# A minibinder against a bacterial mRNA interferase

The target, a bacterial mRNA interferase: MKIGDVYLVEIPTDGGHEQAGLRPALIVQSEEKINELPTVLIVPLTSKTKATIFPFTFLIEPNQSNNLSSSSVALVFQLRAIDKRRLKHKIGKLEKRMILHMKQILKEIMELNTK

The starting binder, 66 residues long: SKERRIRQLINFLQFLTKIQDIYFGYPDKAEKKRALEEVAKEVEKADLRPKQKRMAKKAIKKLIAN

The predicted pose of the binder on its target:
Amino acid sequence: MKIGDVYLVEIPTDGGHEQAGLRPALIVQSEEKINELPTVLIVPLTSKTKATIFPFTFLIEPNQSNNLSSSSVALVFQLRAIDKRRLKHKIGKLEKRMILHMKQILKEIMELNTK
Amino acid sequence: SKERRIRQLINFLQFLTKIQDIYFGYPDKAEKKRALEEVAKEVEKADLRPKQKRMAKKAIKKLIAN
């Protein structure tokens, strides 16, 4: 399990929202931390492509590397920790260019907090 | 302080999530607009950095227009 891997993940629901179910997500943690912690940092994906209107998002088109079934949007601002047992299986992996893009967005989020 | 800066970042990300939940969760455009306008008032009063406030309000304005 490595940064930029695409996993099918069971996303928990809080407070009665009907969003429970298996959804693709991006792995964000480094390999060393992933092996030592019971939780993993993920970025959820949505097929609602209108989500690109939000800041800190980016579009991912399906390809042979990521094996996504449809155009998806990475919701980087919804970065969250989940129990590793919610990771069901690896679907694919983002291209290096997209991993770097995700890292840049994460950096931008953190920079808003320092300036 | 570092503790306050972390709190502000958490608050900001929570506002973005709330804004998104309203945008996709409300079926009626008028109700959606009203709810987003209320969040804009909450953002203004919240413990956020100036850039965080501007970005959240800009996102709300964009969403109301669409």

The site on the target takes in the loops and helix between Lys48 and Phe56, strand residue Leu75 with nearby Phe77 and Gln78, and a mostly helical stretch from Ile109 to Lys115. The binder faces it with its first and third helices and a loop. Every structure and binding outcome here is computed, with nothing measured in the laboratory.

## The first helix

Binder Arg5 rests against target Asn113 and shares a backbone hydrogen bond with it. Is arginine 5 to lysine an improvement or a regression? Neither: predicted binding is on par, and the start remains the running best. Lys5 only grazes Asn113, suggesting that the bond contributes little.

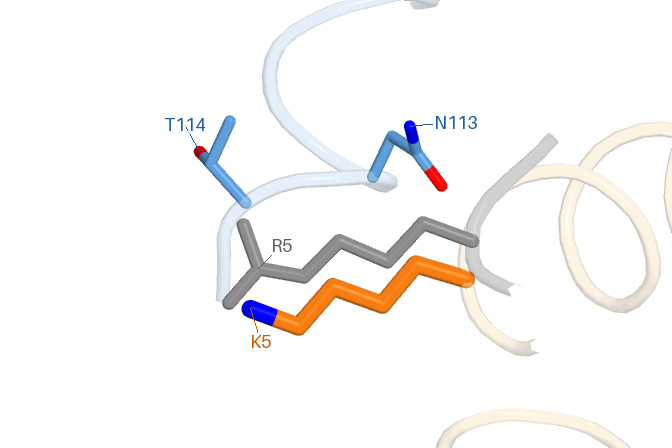
Arginine 5 (gray) to lysine (orange), with target Asn113 and Thr114 (blue). In every panel, a dashed line is a polar contact in that particular model; some don't hold up in repeat predictions, and the text doesn't count them.

Binder Ile6 just brushes target Asn113. Would isoleucine 6 to methionine strengthen the grip? Yes, predicted binding strengthens, and this mutant becomes the running best. Met6 makes only faint contact with target Met110 and Asn113, which hardly explains the gain. Perhaps the helix prefers a side chain that does not branch next to the backbone.

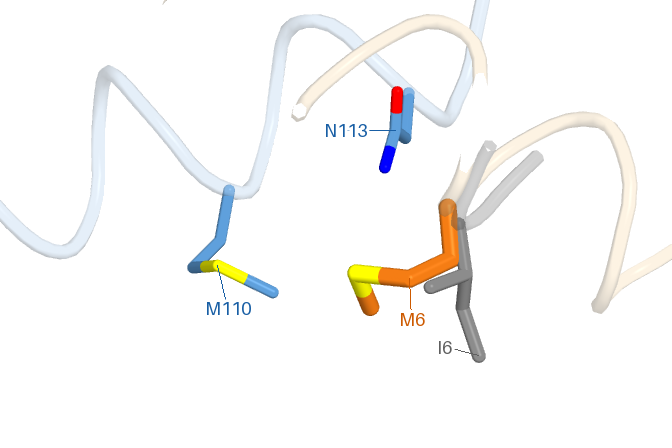
Isoleucine 6 to methionine, with target Met110 and Asn113.

Binder Phe24 lies against target Lys48, Lys50 and Ala51. Does phenylalanine 24 to isoleucine leave binding increased, decreased or unchanged? Greatly decreased, by prediction, so Phe24 stays. Ile24 reaches only Lys48, and binder Gln20 loses target Leu75. A broad ring probably covers the alanine and the lysines' hydrocarbon stems as a shorter side chain cannot.

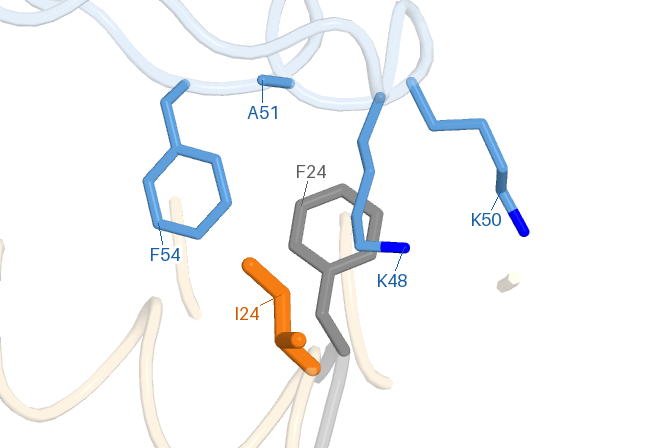
Phenylalanine 24 to isoleucine, with target Lys48, Lys50, Ala51 and Phe54.

Binder Leu16 nestles among target Pro55, Phe56 and Phe77. What happens with leucine 16 to tyrosine? Predicted binding gets far weaker, and leucine is kept. The mutant cannot be placed reliably on the target, leaving no contacts to interpret. Tyrosine may be too bulky or polar here.

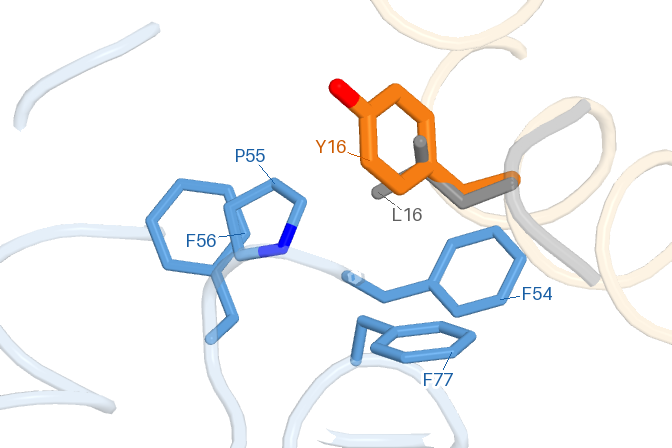
Leucine 16 to tyrosine, with target Phe54, Pro55, Phe56 and Phe77.

Binder Leu9 sits against target Ile109, Met110 and Asn113. Is leucine 9 to asparagine a step forward or back? A large step back in predicted binding, so Leu9 stays. Asn9 meets target Leu112 and hydrogen-bonds to Asn113, but gives up Ile109 and Met110, while binder Tyr23 loses target Phe54. The polar bond seems a poor exchange for buried nonpolar surface.

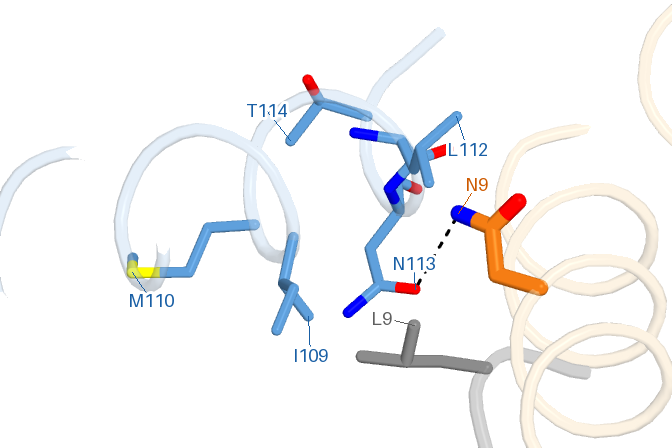
Leucine 9 to asparagine, with target Ile109, Met110, Leu112 and Asn113.

Binder Gln20 contacts target Phe54, Leu75 and Phe77 and hydrogen-bonds to Gln78. Would glutamine 20 to methionine tighten the hold? Yes, the modelled hold tightens, and Met20 joins Met6 in the running best. It drops the hydrogen bond, keeps the nonpolar partners and adds target Ala51. A flexible, greasy side chain probably suits these surroundings better than an amide, which is costly to remove from water.

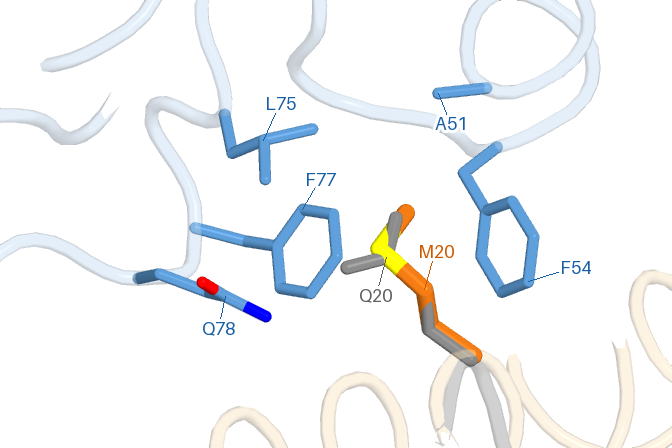
Glutamine 20 to methionine, with target Ala51, Phe54, Leu75, Phe77 and Gln78.

Binder Arg5 now only skims target Asn113. Does arginine 5 to histidine raise binding, lower it or leave it alone? Predicted binding is essentially unchanged, and arginine remains. His5 makes a backbone hydrogen bond with Asn113, which again appears to matter little.

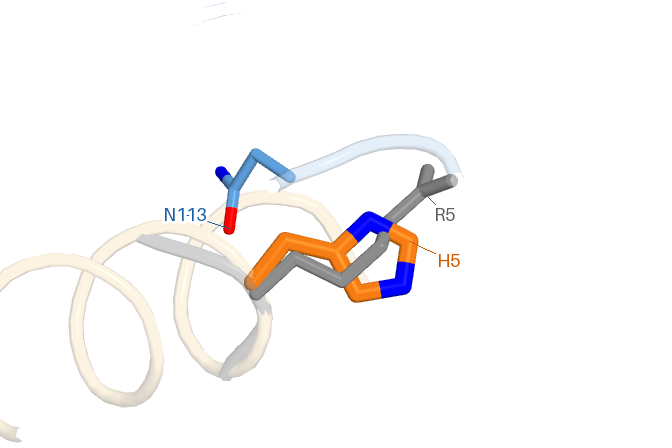
Arginine 5 to histidine, with target Asn113.

With Met20 in place, binder Leu16 still contacts target Pro55, Phe56 and Phe77. What does leucine 16 to tyrosine do in this setting? Computed binding gets far weaker, and leucine stays. Tyr16 keeps the same partners, while binder Met20 loses target Ala51 and binder Arg5 gains a hydrogen bond to the backbone of target Asn113. The contacts alone do not explain so large a drop, but the ring may crowd its neighbours.

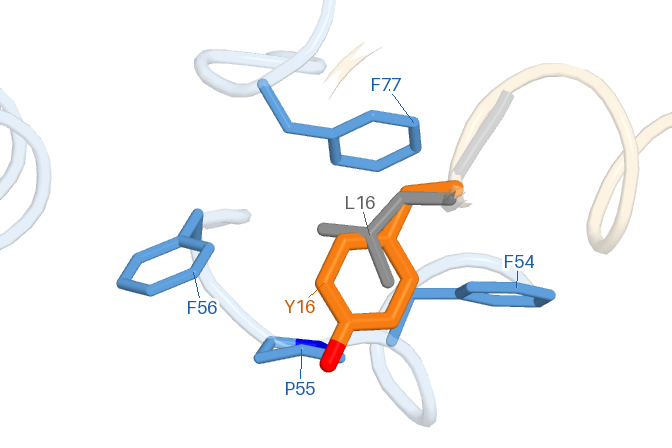
Leucine 16 to tyrosine, with target Phe54, Pro55, Phe56 and Phe77.

Binder Tyr23 leans on target Phe54. Is tyrosine 23 to phenylalanine better or worse than the running best? Neither: it is predicted to bind comparably and is not carried forward. Phe23 keeps that contact, and binder Met55 picks up target Pro55. The hydroxyl seems dispensable.

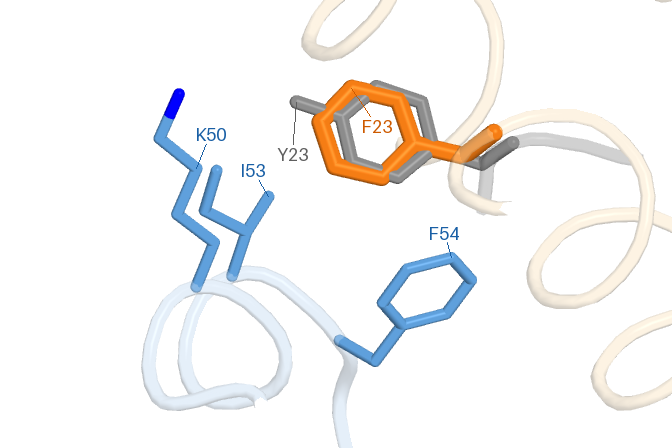
Tyrosine 23 to phenylalanine, with target Lys50, Ile53 and Phe54.

## The third helix

Binder Leu63 presses against target Ile53 and Phe54. Would leucine 63 to phenylalanine strengthen the grip? No, the predicted grip weakens, and the substitution is dropped. Phe63 touches the same residues, so its extra bulk may be hard to accommodate.

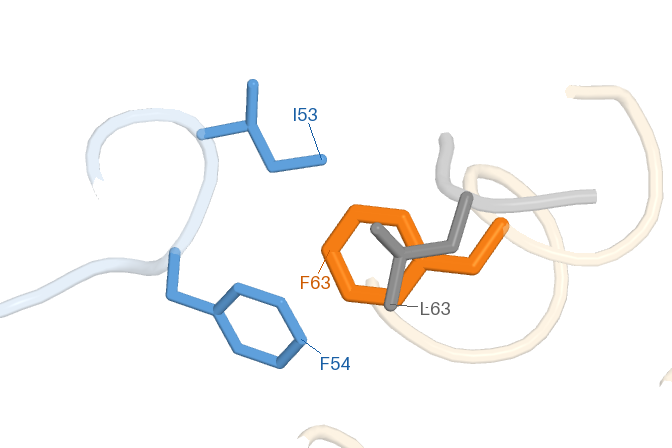
Leucine 63 to phenylalanine, with target Ile53 and Phe54.

Binder Met55 contacts target Phe56 and Leu112. After methionine 55 to glycine, is binding increased, decreased or unchanged? Decreased, in the prediction, so methionine stays. Gly55 has no lasting contact with the target. Lost nonpolar packing is the likely cause, and glycine may also loosen the helix.

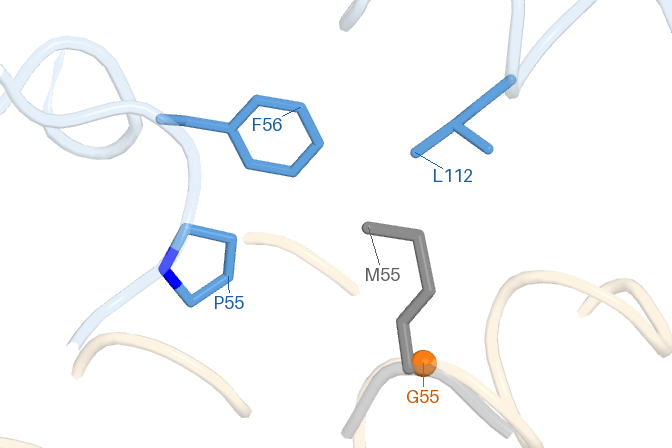
Methionine 55 to glycine, with target Pro55, Phe56 and Leu112.

## The two ends of the first helix

Return to binder Phe24, against target Lys48, Lys50 and Ala51. What happens with phenylalanine 24 to aspartate? Predicted binding falls sharply, and the ring is kept. Asp24 forms a salt bridge with Lys48 but leaves Lys50 and Ala51. Binder Tyr23 loses target Phe54, although binder Met55 gains target Pro55. Apparently, pairing charges cannot replace the ring's coverage.

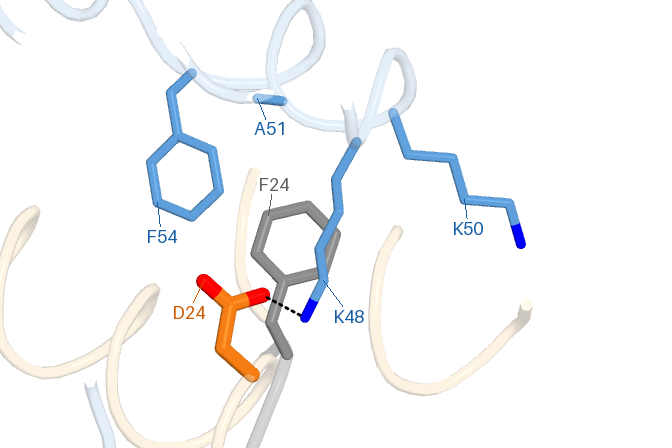
Phenylalanine 24 to aspartate, with target Lys48, Lys50, Ala51 and Phe54.

Binder Met6 lightly brushes target Met110 and Asn113. Is methionine 6 to serine an improvement or a regression? Neither: modelled binding is on par, and Met6 remains. Ser6 grazes only Asn113, binder Leu9 loses target Met110, and binder Arg5 hydrogen-bonds to the backbone of target Thr114. Since serine does about as well, the earlier gain may owe more to removing isoleucine than to adding methionine.

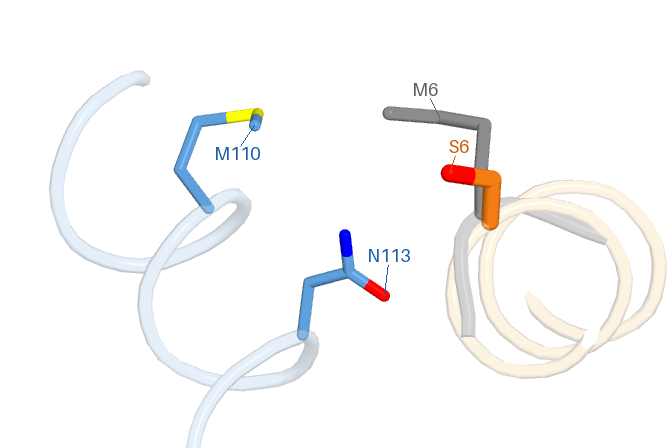
Methionine 6 to serine, with target Met110 and Asn113.

## The edges of the interface

Binder Leu63 still meets target Ile53 and Phe54. Would leucine 63 to tyrosine give a firmer hold? No, the predicted hold is weaker, and the running best stands. Tyr63 keeps both partners and adds a hydrogen bond to Ile53's backbone. As with phenylalanine, the ring may be too large, a cost the bond does not seem to repay.

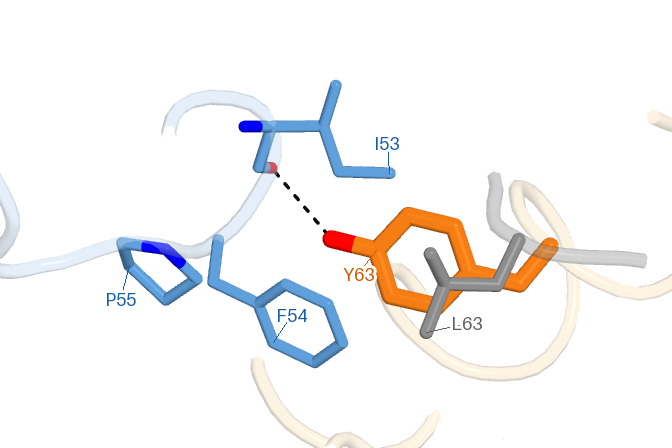
Leucine 63 to tyrosine, with target Ile53, Phe54 and Pro55.

Arg49, in a binder loop, hydrogen-bonds to the backbone of target Asn113 and Lys115. Does arginine 49 to methionine move binding up, down or not at all? Predicted binding hardly moves, so arginine stays. Met49 rests against Lys115, and binder Leu9 gains target Leu112. Either the bonds are worth little or the new packing offsets their loss.

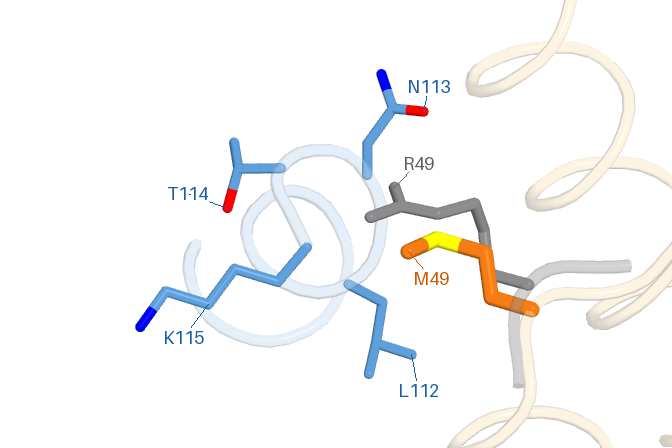
Arginine 49 to methionine, with target Leu112, Asn113, Thr114 and Lys115.

## Around the target's Ile53 and Phe54

Binder Ile19 sits against target Phe54. What happens if we take isoleucine 19 to tryptophan? Computed binding gets weaker, and isoleucine is retained. Trp19 scarcely meets Phe54, although binder Asn66 gains target Ile53. The large ring probably cannot settle where the compact side chain fits.

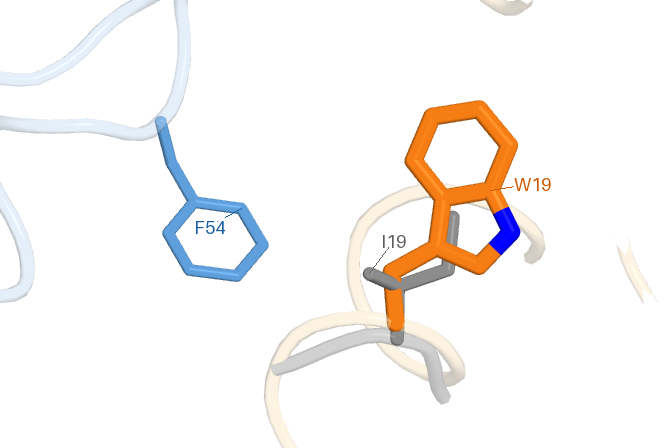
Isoleucine 19 to tryptophan, with target Phe54.

Binder Met20 contacts target Ala51, Phe54, Leu75 and Phe77. Is methionine 20 to glycine an advance or a setback? A large setback in predicted binding, so Met20 stays. Gly20 merely brushes Phe54. Binder Leu9 and Leu13 lose target Ile109, binder Leu16 loses target Pro55, and binder Asp21 nears the like-charged target Glu18. New contacts of binder Phe24 with target Phe54 and binder Arg49 with target Asn113 do not compensate. Emptying this position probably unsettles the whole helix.

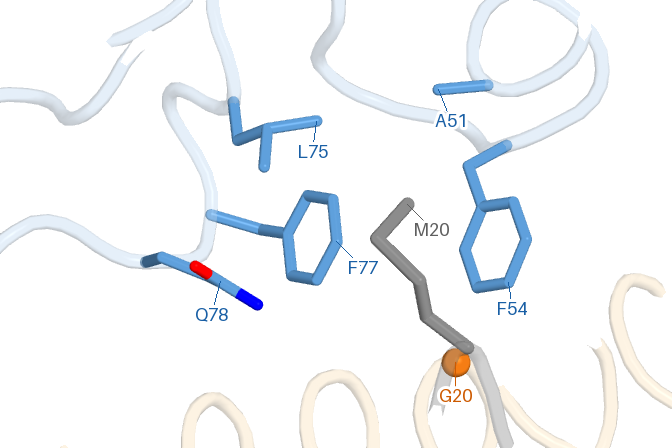
Methionine 20 to glycine, with target Ala51, Phe54, Leu75 and Phe77.

Consider binder Leu63 again, against target Ile53 and Phe54. Does leucine 63 to alanine leave binding increased, decreased or unchanged? Increased, by prediction, and this mutant becomes the running best. Ala63 only skims those residues. Binder Thr17 gains a hydrogen bond to target Gln78 and binder Met55 reaches target Pro55, while binder Met20 loses target Ala51. Given how both rings fare here, less bulk plausibly lets the binder seat itself better.

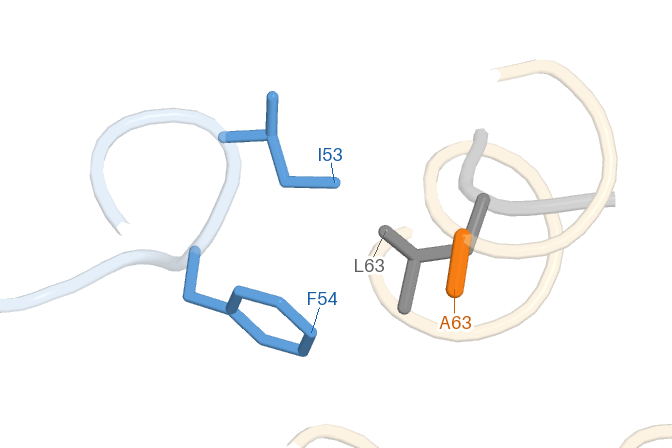
Leucine 63 to alanine, with target Ile53 and Phe54.

Binder Lys62 has only glancing contact with target Ile53. Would lysine 62 to arginine strengthen the grip? No, predicted binding stays roughly where it is, and lysine remains. Arg62 hydrogen-bonds to Ile53's backbone, perhaps gaining little because water can serve the same groups.

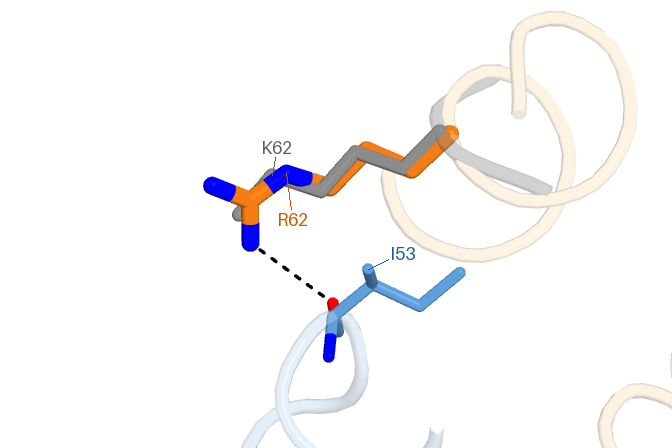
Lysine 62 to arginine, with target Ile53.

## The whole interface

The best design overall combines isoleucine 6 to methionine, glutamine 20 to methionine and leucine 63 to alanine. It is predicted to bind far better than the start, and its interface is modelled with confidence.

Its sequence: SKERRMRQLINFLQFLTKIMDIYFGYPDKAEKKRALEEVAKEVEKADLRPKQKRMAKKAIKKAIAN

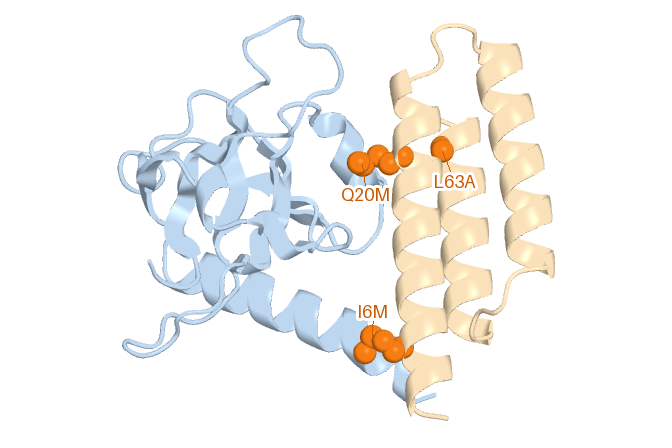
The final complex, with the target pale blue, the binder pale orange and the substituted side chains as orange spheres.

What, then, does this target want? The predictions favor a nonpolar face along the binder's first helix: leucine at 9 and 16, compact isoleucine at 19, methionine at 20 and a broad ring at 24. Either tyrosine or phenylalanine serves at 23. Binder Phe12 and Leu13 also line this face, though no mutant tests them. On the third helix, the predictions favor methionine at 55 and a small side chain at 63. Binder positions 5, 49 and 62 tolerate the substitutions tried, and position 6 accepts serine about as well as methionine.

The predictions disfavor bulky rings at 16, 19 and 63, glycine at 20 or 55, and shorter side chains at 24. They also warn against trading nonpolar packing at 9 or 24 for a hydrogen bond or a salt bridge.